The starting design is a 90-residue minibinder directed at a bacterial DUF6285 domain-containing protein. Its first helix lies across the target's helices, flanked by contacts from its N-terminal loop and second helix.

Target sequence: MQDRPDSRELLATLGDYLEAELMPALEGPLNYRTRVALNLCRILEREVRLGNSFLLRERQRLCRLLGLGPEDLLPGALQDQVEDLNQQLATDLARDALPAGFETSAWDALMATTRDKLAIVRPGYDRYDAAEETR

Starting design: MKLTKKEQGPLALYQFAQIESYFDDILDVVKEDGNLTEEDVEEMLEDVKEVVDKILKDNKLYSDKVKKKLKKFYKKYEKKVYELYKSKKN

This is the structural model for those sequences.
């Protein structure tokens, strides 16, 4: 039996109401806050749709980076496994001597994960000056 | 848990993109609403400042250098918002 309406349908309906009915009826700061609420609904819909597959991709990238196979994963929920892998990456990156190419590979993996996060929070974002802040 | 300097770079990018989205919405309202007061603009900017302050407080992983740059980023956009507002008022 299929659950209906599911979370994506609920979020789409709320977003459609905010966009079509509430936002045009409001002005000033309340209009602004409604735009923010609409954006949050759209972000949450993308999270429900894409979030799990992006976590699986992140896990795969981290395992390749750290040289781990399925037998090395701690049992538990996908999100907890990814959190543990990121902790291990942070520990490895803190060492004084790193294998050749590891820093570049870590940067590439983290940037791929960041692109996935951007696809959820702000699709189409391509500004480089924000990244310069962290170098 | 504390991320290394290298991990902070990619993680900060999506945060800046998210904050920029809030500012872009303010700019759109300023462009579209001819009846805004200066107090309205201050109210909208304060909403973004609350988000930025929470990020800075809750995200202990950012270095002081990154936090300083985020504050400069906020001030740059705050100025851009006021400049657009004043140009609309003539």
């Amino acid at each position: 039996m299929q659950d209906r309406p599911d979370s994506r349908e609920l979020l789409a309906t709320l977003g459609d109401y905010l966009e079509a009915e509430l936002m045009p009826a409001l002005e000033g700061p309340l209009n602004y806050r409604t735009r923010v609420a609409l954006n949050l609904c759209r972000i949450l819909e993308r999270e429900v749709r894409l979030g799990n597959s992006f976590l699986l991709r992140e896990r795969q990238r981290l395992c390749r980076l750290l040289g781990l196979g399925p037998e090395d994963l701690l049992p538990g929920a996908l999100q907890d496994q990814v959190e543990d892998l990121n902790q291990q990456l942070a520990t490895d990156l803190a060492r004084d001597a790193l294998p050749a190419g590891f820093e570049t590979s870590a940067w590439d993996a983290l940037m791929a994960t960041t692109r996935d996060k951007l696809a959820i929070v702000r699709p189409g974002y391509d500004r480089y000056d924000a990244a310069e802040e962290t170098r | 848990m504390k991320l290394t300097k290298k991990e902070q770079g990619p993680l900060a990018l999506y945060q800046f993109a998210q904050i920029e989205s809030y500012f872009d919405d303010i700019l759109d309202v300023v462009k579209e609403d001819g009846n805004l007061t200066e107090e309205d603009v201050e109210e909208m900017l304060e909403d973004v400042k609350e988000v930025v302050d929470k990020i800075l407080k809750d995200n202990k992983l950012y270095s002081d250098k990154v936090k300083k740059k985020l504050k400069k980023f906020y001030k740059k956009y705050e100025k851009k918002v006021y400049e657009l507002y004043k140009s609309k008022k003539n």

All structures and changes in binding described here are computational predictions, with no confirmation by measurement.

At one end of the interface, binder Glu7 and Pro10 meet a largely hydrophobic surface that includes target Leu93, Trp107 and Leu110. Further along helix 1, binder Leu13 and Tyr14 lie near target Lys117 and Leu118, while binder Glu20 and Asp24 pair with target Arg122. At the other end, helices 1 and 2 gather around target Tyr32 and the neighbouring Arg33 and Arg35. Each mutant is built from the current lead, initially the starting design, and compared with it.

With Tyr22 to Val introduced, the predicted affinity of the binder for the target falls sharply. In helix 1, Tyr22 rests against target Val36 and hydrogen-bonds through its backbone to target Tyr32. Valine touches Tyr32 but keeps neither original interaction, suggesting that a short, branched side chain fills this site poorly.

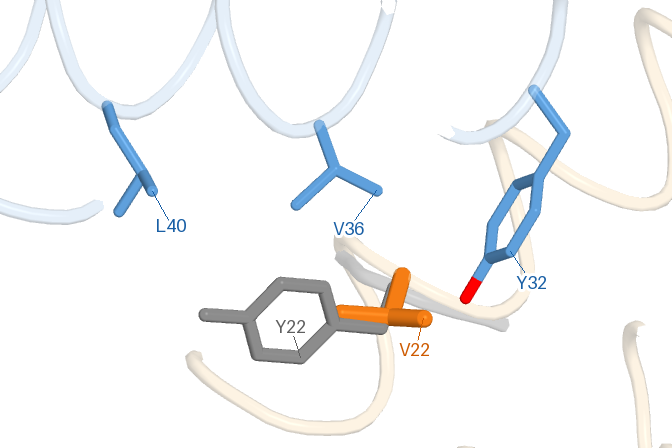
Tyr22 to Val, with the old side chain in gray, the new one in orange, and target Tyr32, Val36 and Leu40 in blue. Here and below, any dashes link polar atoms that lie close in one sampled model; the discussion ignores those that don't recur across predictions.

The binder bearing Val48 to Met is predicted to engage the target less tightly than the current lead does. Either residue at this helix 2 position only grazes target Tyr32. The backbone hydrogen bond from binder Tyr22 to that tyrosine disappears, so the longer methionine may act indirectly by disturbing nearby packing.

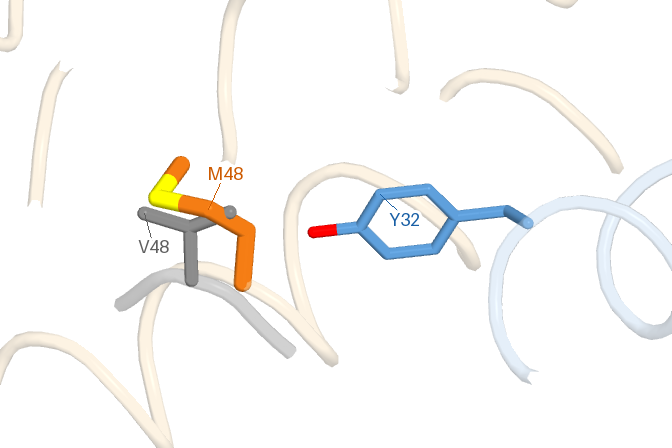
Val48 to Met beside target Tyr32.

Carrying Glu20 to Trp, Asp25 to Asn and Asp40 to Glu, the binder is expected to bind far worse than the current lead. Positions 25 and 40 keep their contacts. Tryptophan lies against target Arg122 and Tyr125 but gives up the glutamate's salt bridge to the first and hydrogen bond to the second, and the backbone hydrogen bonds of binder Ala17 and Tyr22 also go. Losing the acid at position 20 is a plausible cause, though the three replacements cannot be separated.

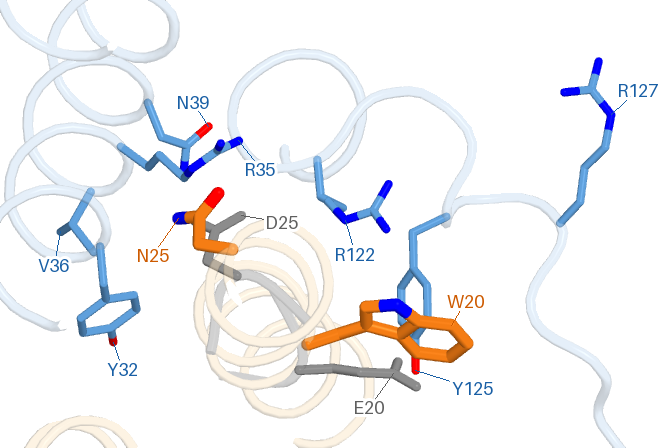
Asp25 to Asn and Glu20 to Trp, with target residues including Tyr32, Arg35, Arg122 and Tyr125.

With Glu7 to His, Tyr22 to His and Ile26 to Val introduced, the computed affinity rises. In the N-terminal loop, His7 exchanges a hydrogen bond to the backbone of target Ala90 for one to that of Glu103, keeps target Leu93 and Leu110, and adds Ala106 and Trp107. A ring that can remain neutral may suit this hydrophobic surface better than a carboxylate. His22 still touches target Val36 and hydrogen-bonds to Tyr32, which binder Val26 also contacts. The gain comes despite a lost salt bridge between binder Glu20 and target Arg122, and cannot be assigned to one replacement. All three pass into the new lead.

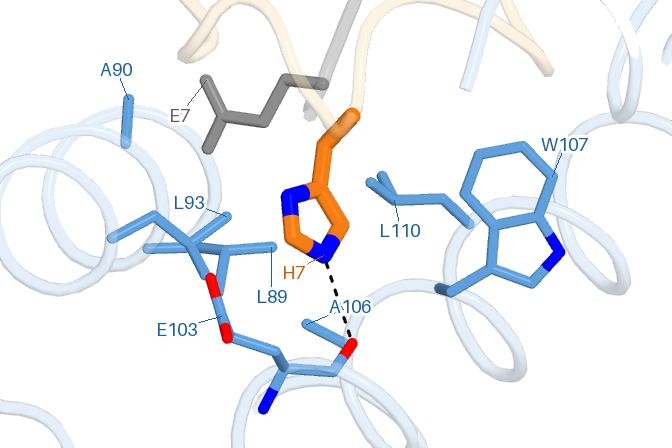
Glu7 to His among target Ala90, Leu93, Glu103, Ala106, Trp107 and Leu110.

The binder bearing Glu32 to Tyr is modelled as engaging the target about as tightly as the current lead does. Near the end of helix 1, the glutamate's salt bridge to target Arg35 is lost, and the tyrosine finds no stable partner. That bridge appears dispensable, and the lead is unchanged.

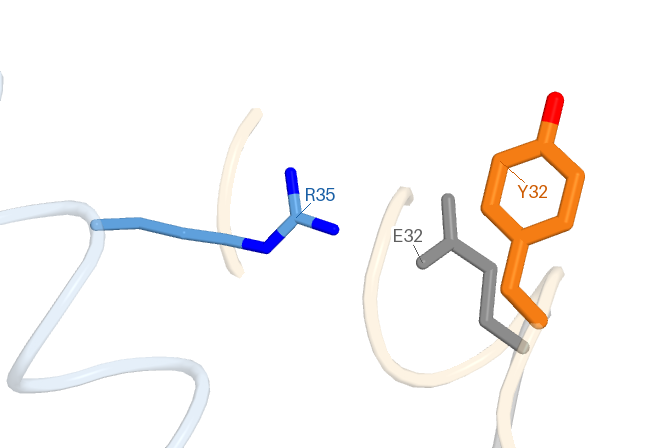
Binder Glu32 to Tyr beside target Arg35.

Carrying Leu11 to Val, the binder is predicted to bind much like the current lead. Both side chains in helix 1 merely brush target Thr114, which probably explains why shortening this one matters little. The replacement is not kept.

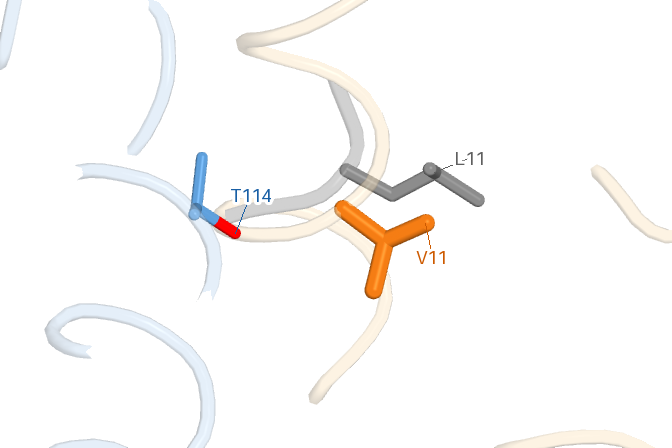
Leu11 to Val near target Thr114.

With Lys65 to Gln introduced, the predicted affinity holds roughly steady. The helix 3 lysine touches target Thr134 and hydrogen-bonds to the backbone of Glu133, whereas glutamine only skims target Arg135. These contacts with the target's C-terminal end seem to contribute little, and the lead retains Lys65.

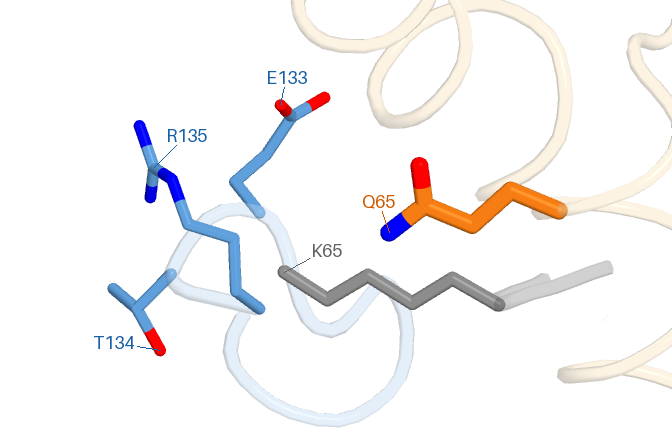
Lys65 to Gln with target Glu133, Thr134 and Arg135.

The binder bearing Asp33 to Tyr is expected to engage the target about as tightly as the current lead does. In the loop after helix 1, Asp33 hydrogen-bonds to the backbone of target Gly28 but sits near the similarly charged Glu27. Tyrosine removes that repulsion and hydrogen-bonds to target Asn31 and the backbone of Leu26. The contacts look more favorable and leave the flat result unexplained, so aspartate stays.

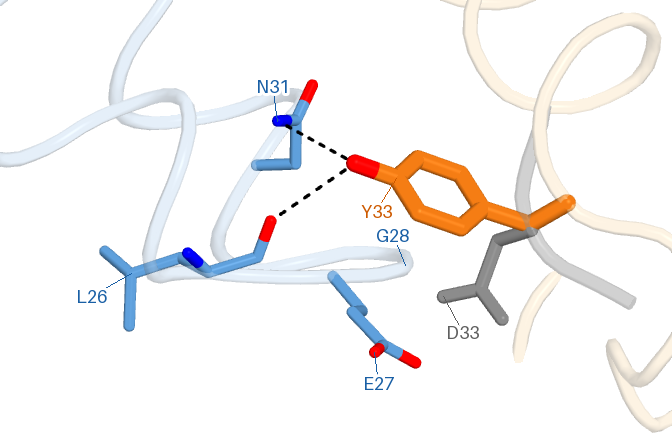
Asp33 to Tyr alongside target Leu26, Glu27, Gly28 and Asn31.

Carrying Ala17 to Ile, Glu20 to Gln and Lys69 to Glu, the binder is computed to bind far worse than the current lead. Ile17 reaches target Leu118 but loses the backbone hydrogen bond to Arg122, and nearby binder Leu13 sheds contacts. In the lead, Glu20 hydrogen-bonds to target Tyr125 and forms a salt bridge with Arg127; glutamine does neither. Charge reversal at position 69 in helix 3 removes a bridge to target Glu133. Lost charge pairing and disturbed packing may both contribute.

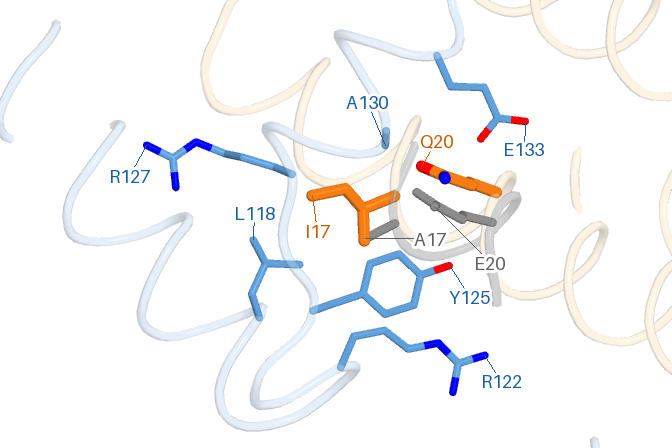
Ala17 to Ile and Glu20 to Gln, with target residues including Leu118, Arg122, Tyr125 and Arg127.

With Tyr14 to Leu introduced, the modelled affinity rises. Leucine keeps the tyrosine's contacts with target Lys117 and Leu118 and trades Val121 for Thr114. Its helix 1 neighbour Leu13 leaves target Leu118 and gains Met111 and Ala130, while binder Ala17 loses its backbone hydrogen bond to target Arg122. The smaller aliphatic side chain may let the helix settle more closely against this face of the target. This mutant becomes the current lead.

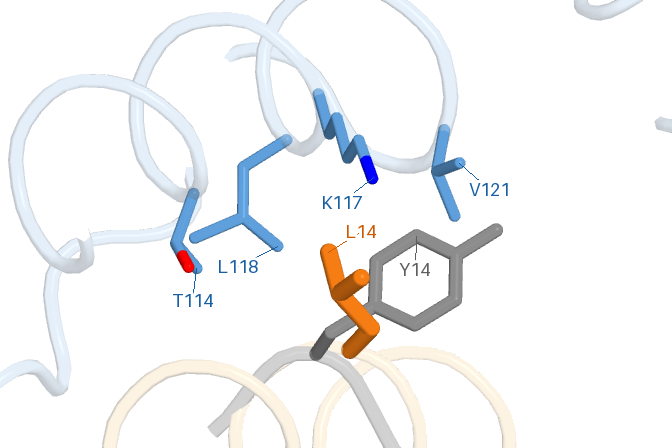
Tyr14 to Leu with target Thr114, Lys117, Leu118 and Val121.

The binder bearing Met1 to Gly, Gly9 to Glu and Leu11 to Val is predicted to hold the target about as tightly as the current lead does. Removing the N-terminal side chain gives up packing against target Asn86 and Ala90, Glu9 in helix 1 reaches target Thr134, and Val11 remains marginal. These effects are presumably small or offsetting, and none of the replacements is retained.

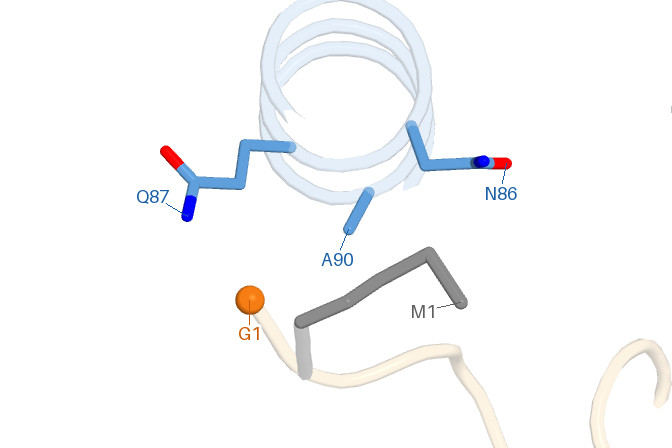
Met1 to Gly near target Asn86, Gln87 and Ala90.

Carrying His7 to Lys, Leu14 to Phe and Asp40 to Tyr, the binder is expected to bind far worse than the current lead. Of the histidine's partners, lysine keeps only target Trp107. Phe14 leaves target Thr114 and Leu118 and touches Val121, as the earlier tyrosine did, while Tyr40 stays against target Pro29. A charge on the hydrophobic surface and renewed aromatic bulk at position 14 are both plausible liabilities, although neither is isolated here.

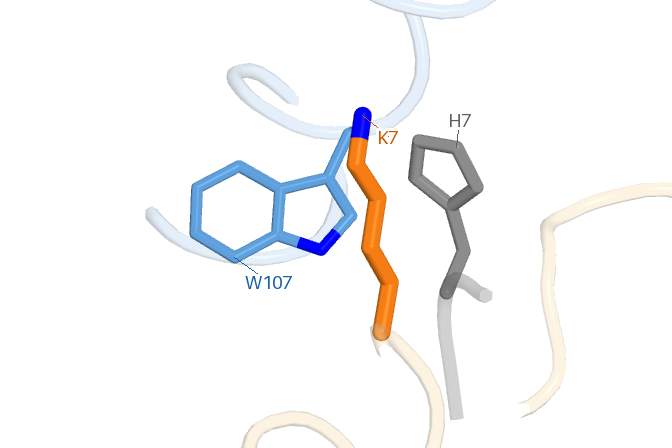
His7 to Lys beside target Trp107, with the old binder superimposed on the new pose.

With Leu3 to Glu, Leu13 to Asp and Val29 to Lys introduced, the predicted affinity drops steeply. In the lead, Leu3 in the N-terminal loop meets target Ala90 and Leu110. In helix 1, Leu13 nestles among target Met111, Thr114, Tyr128, Ala130 and Ala131, and Val29 lies against target Gly28, Tyr32 and Arg35. The mutant cannot be placed reliably on the target, so its contacts are unknown. Burying charges at these formerly hydrophobic positions is likely to be costly.

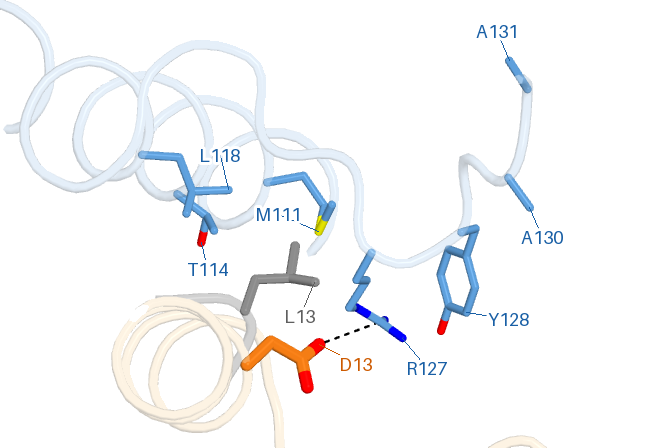
Leu13 to Asp, with target residues including Met111, Thr114, Tyr128, Ala130 and Ala131.

The binder bearing Ala17 to Ile alone is computed to engage the target less tightly than the current lead does. Isoleucine keeps the alanine's contacts with target Arg122 and Tyr125 and adds Leu118. Farther away, however, binder Leu3 and Thr4 lose contacts, and His7 loses its hydrogen bond to the backbone of target Glu103. The branched side chain may shift helix 1 enough to loosen the N-terminal loop.

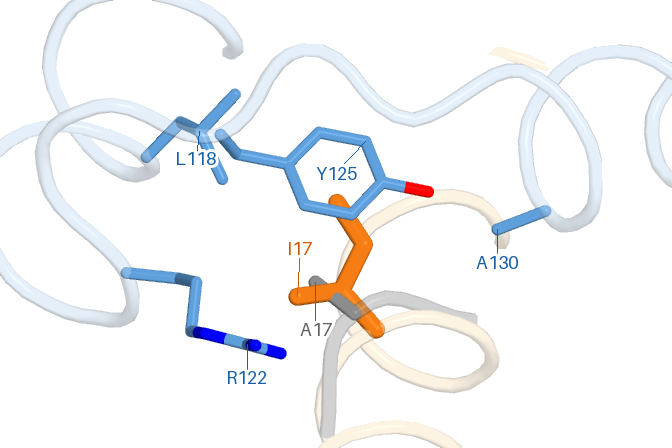
Ala17 to Ile among target Leu118, Arg122, Tyr125 and Ala130.

Carrying Asp47 to Glu, the binder is predicted to bind like the current lead. Either acid in helix 2 touches target Tyr32 and forms a salt bridge with Arg33, suggesting that extra length is tolerated when the charge is preserved. The lead keeps Asp47.

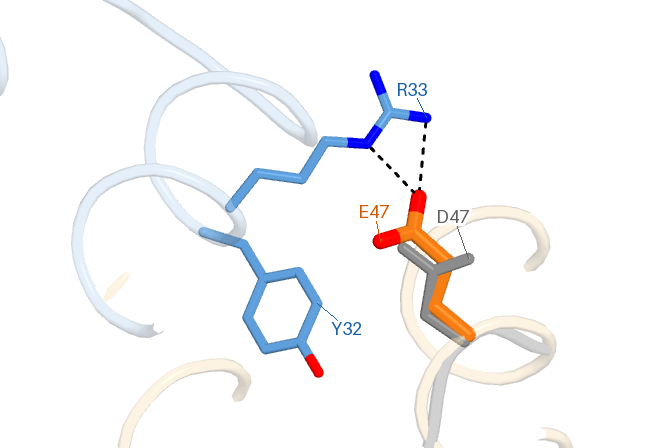
Asp47 to Glu with target Tyr32 and Arg33.

With Met1 to Leu, Glu20 to Ile and Asp24 to Lys introduced, the computed affinity falls sharply. Leu1 preserves the methionine's contacts. Ile20 still touches target Tyr125 but cannot hydrogen-bond to it or pair with Arg127, and Lys24 replaces the salt bridge to target Arg122 with a glancing contact. Removing both acids from this basic patch is the likeliest explanation, though their separate roles are unresolved.

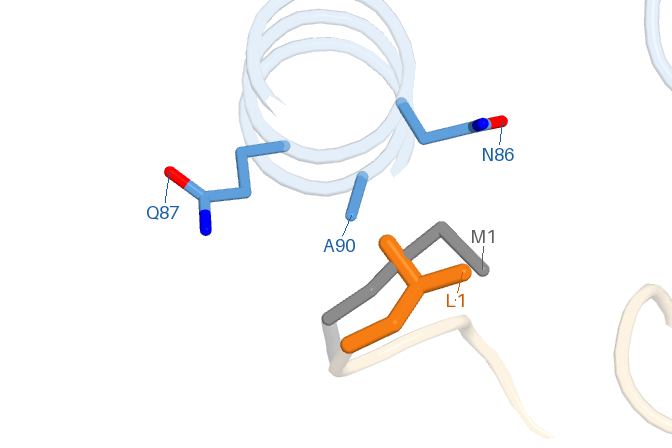
Met1 to Leu near target Asn86, Gln87 and Ala90.

The binder bearing Leu13 to Ile, Ala17 to Glu and Val29 to Leu is expected to engage the target about as tightly as the current lead does. Ile13 keeps most of the leucine's partners and adds target Leu118 and Tyr125. Glu17 also gains Leu118, and Leu29 trades target Arg35 for Asn31. Preserving hydrophobic character at positions 13 and 29 appears acceptable. Unless those replacements mask a cost, the tolerance of Glu17 suggests that size alone does not explain the result with Ile17. This mutant is not adopted.

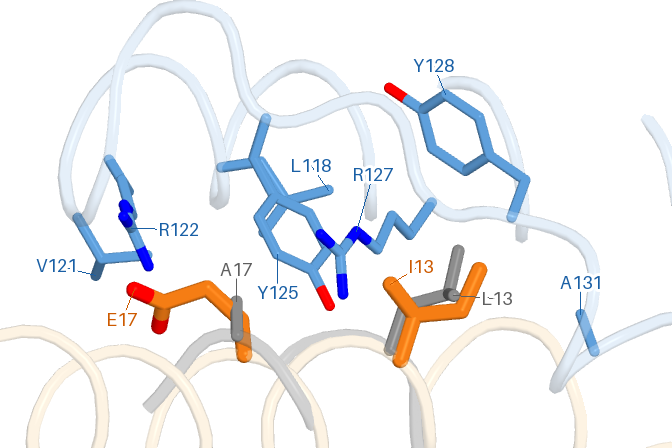
Leu13 to Ile and Ala17 to Glu, with target residues including Leu118, Arg122, Tyr125 and Tyr128.

The best design overall combines Glu7 to His, Tyr14 to Leu, Tyr22 to His and Ile26 to Val. It is predicted to bind far better than the starting design, and its interface is modelled with confidence.

Final design: MKLTKKHQGPLALLQFAQIESHFDDVLDVVKEDGNLTEEDVEEMLEDVKEVVDKILKDNKLYSDKVKKKLKKFYKKYEKKVYELYKSKKN

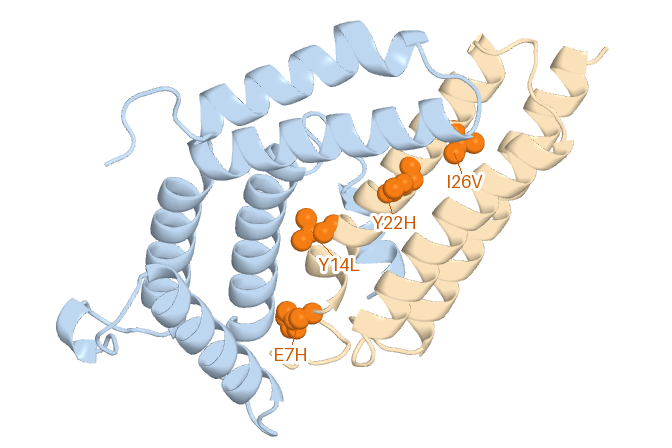
The final complex, with the target in pale blue, the binder in pale orange, and side chains that differ from the starting design as orange spheres.

Against this target, the predictions favor a binder that covers the surface from target Leu93 to Leu118 with closely fitting, uncharged side chains: Leu3, His7, Pro10, leucine or isoleucine at position 13, and Leu14. Only Leu14 is supported by an improvement from a single replacement. They also favor acids at binder positions 20 and 24, facing target Arg127, Tyr125 and Arg122, although that evidence comes from combined replacements. Beside target Tyr32 and Val36, they favor a ring such as histidine or tyrosine at position 22, accompanied by aliphatic residues at positions 26 and 29.

Binder positions 1, 11, 32, 33 and 65 appear tolerant, and position 47 accepts either acid. The predictions argue directly against Val22, Ile17 and Met48. Drawing partly or wholly on combined replacements, they also disfavor aromatic bulk at position 14, lysine at position 7, charges at positions 3, 13 and 29, and loss of the acids at positions 20 and 24.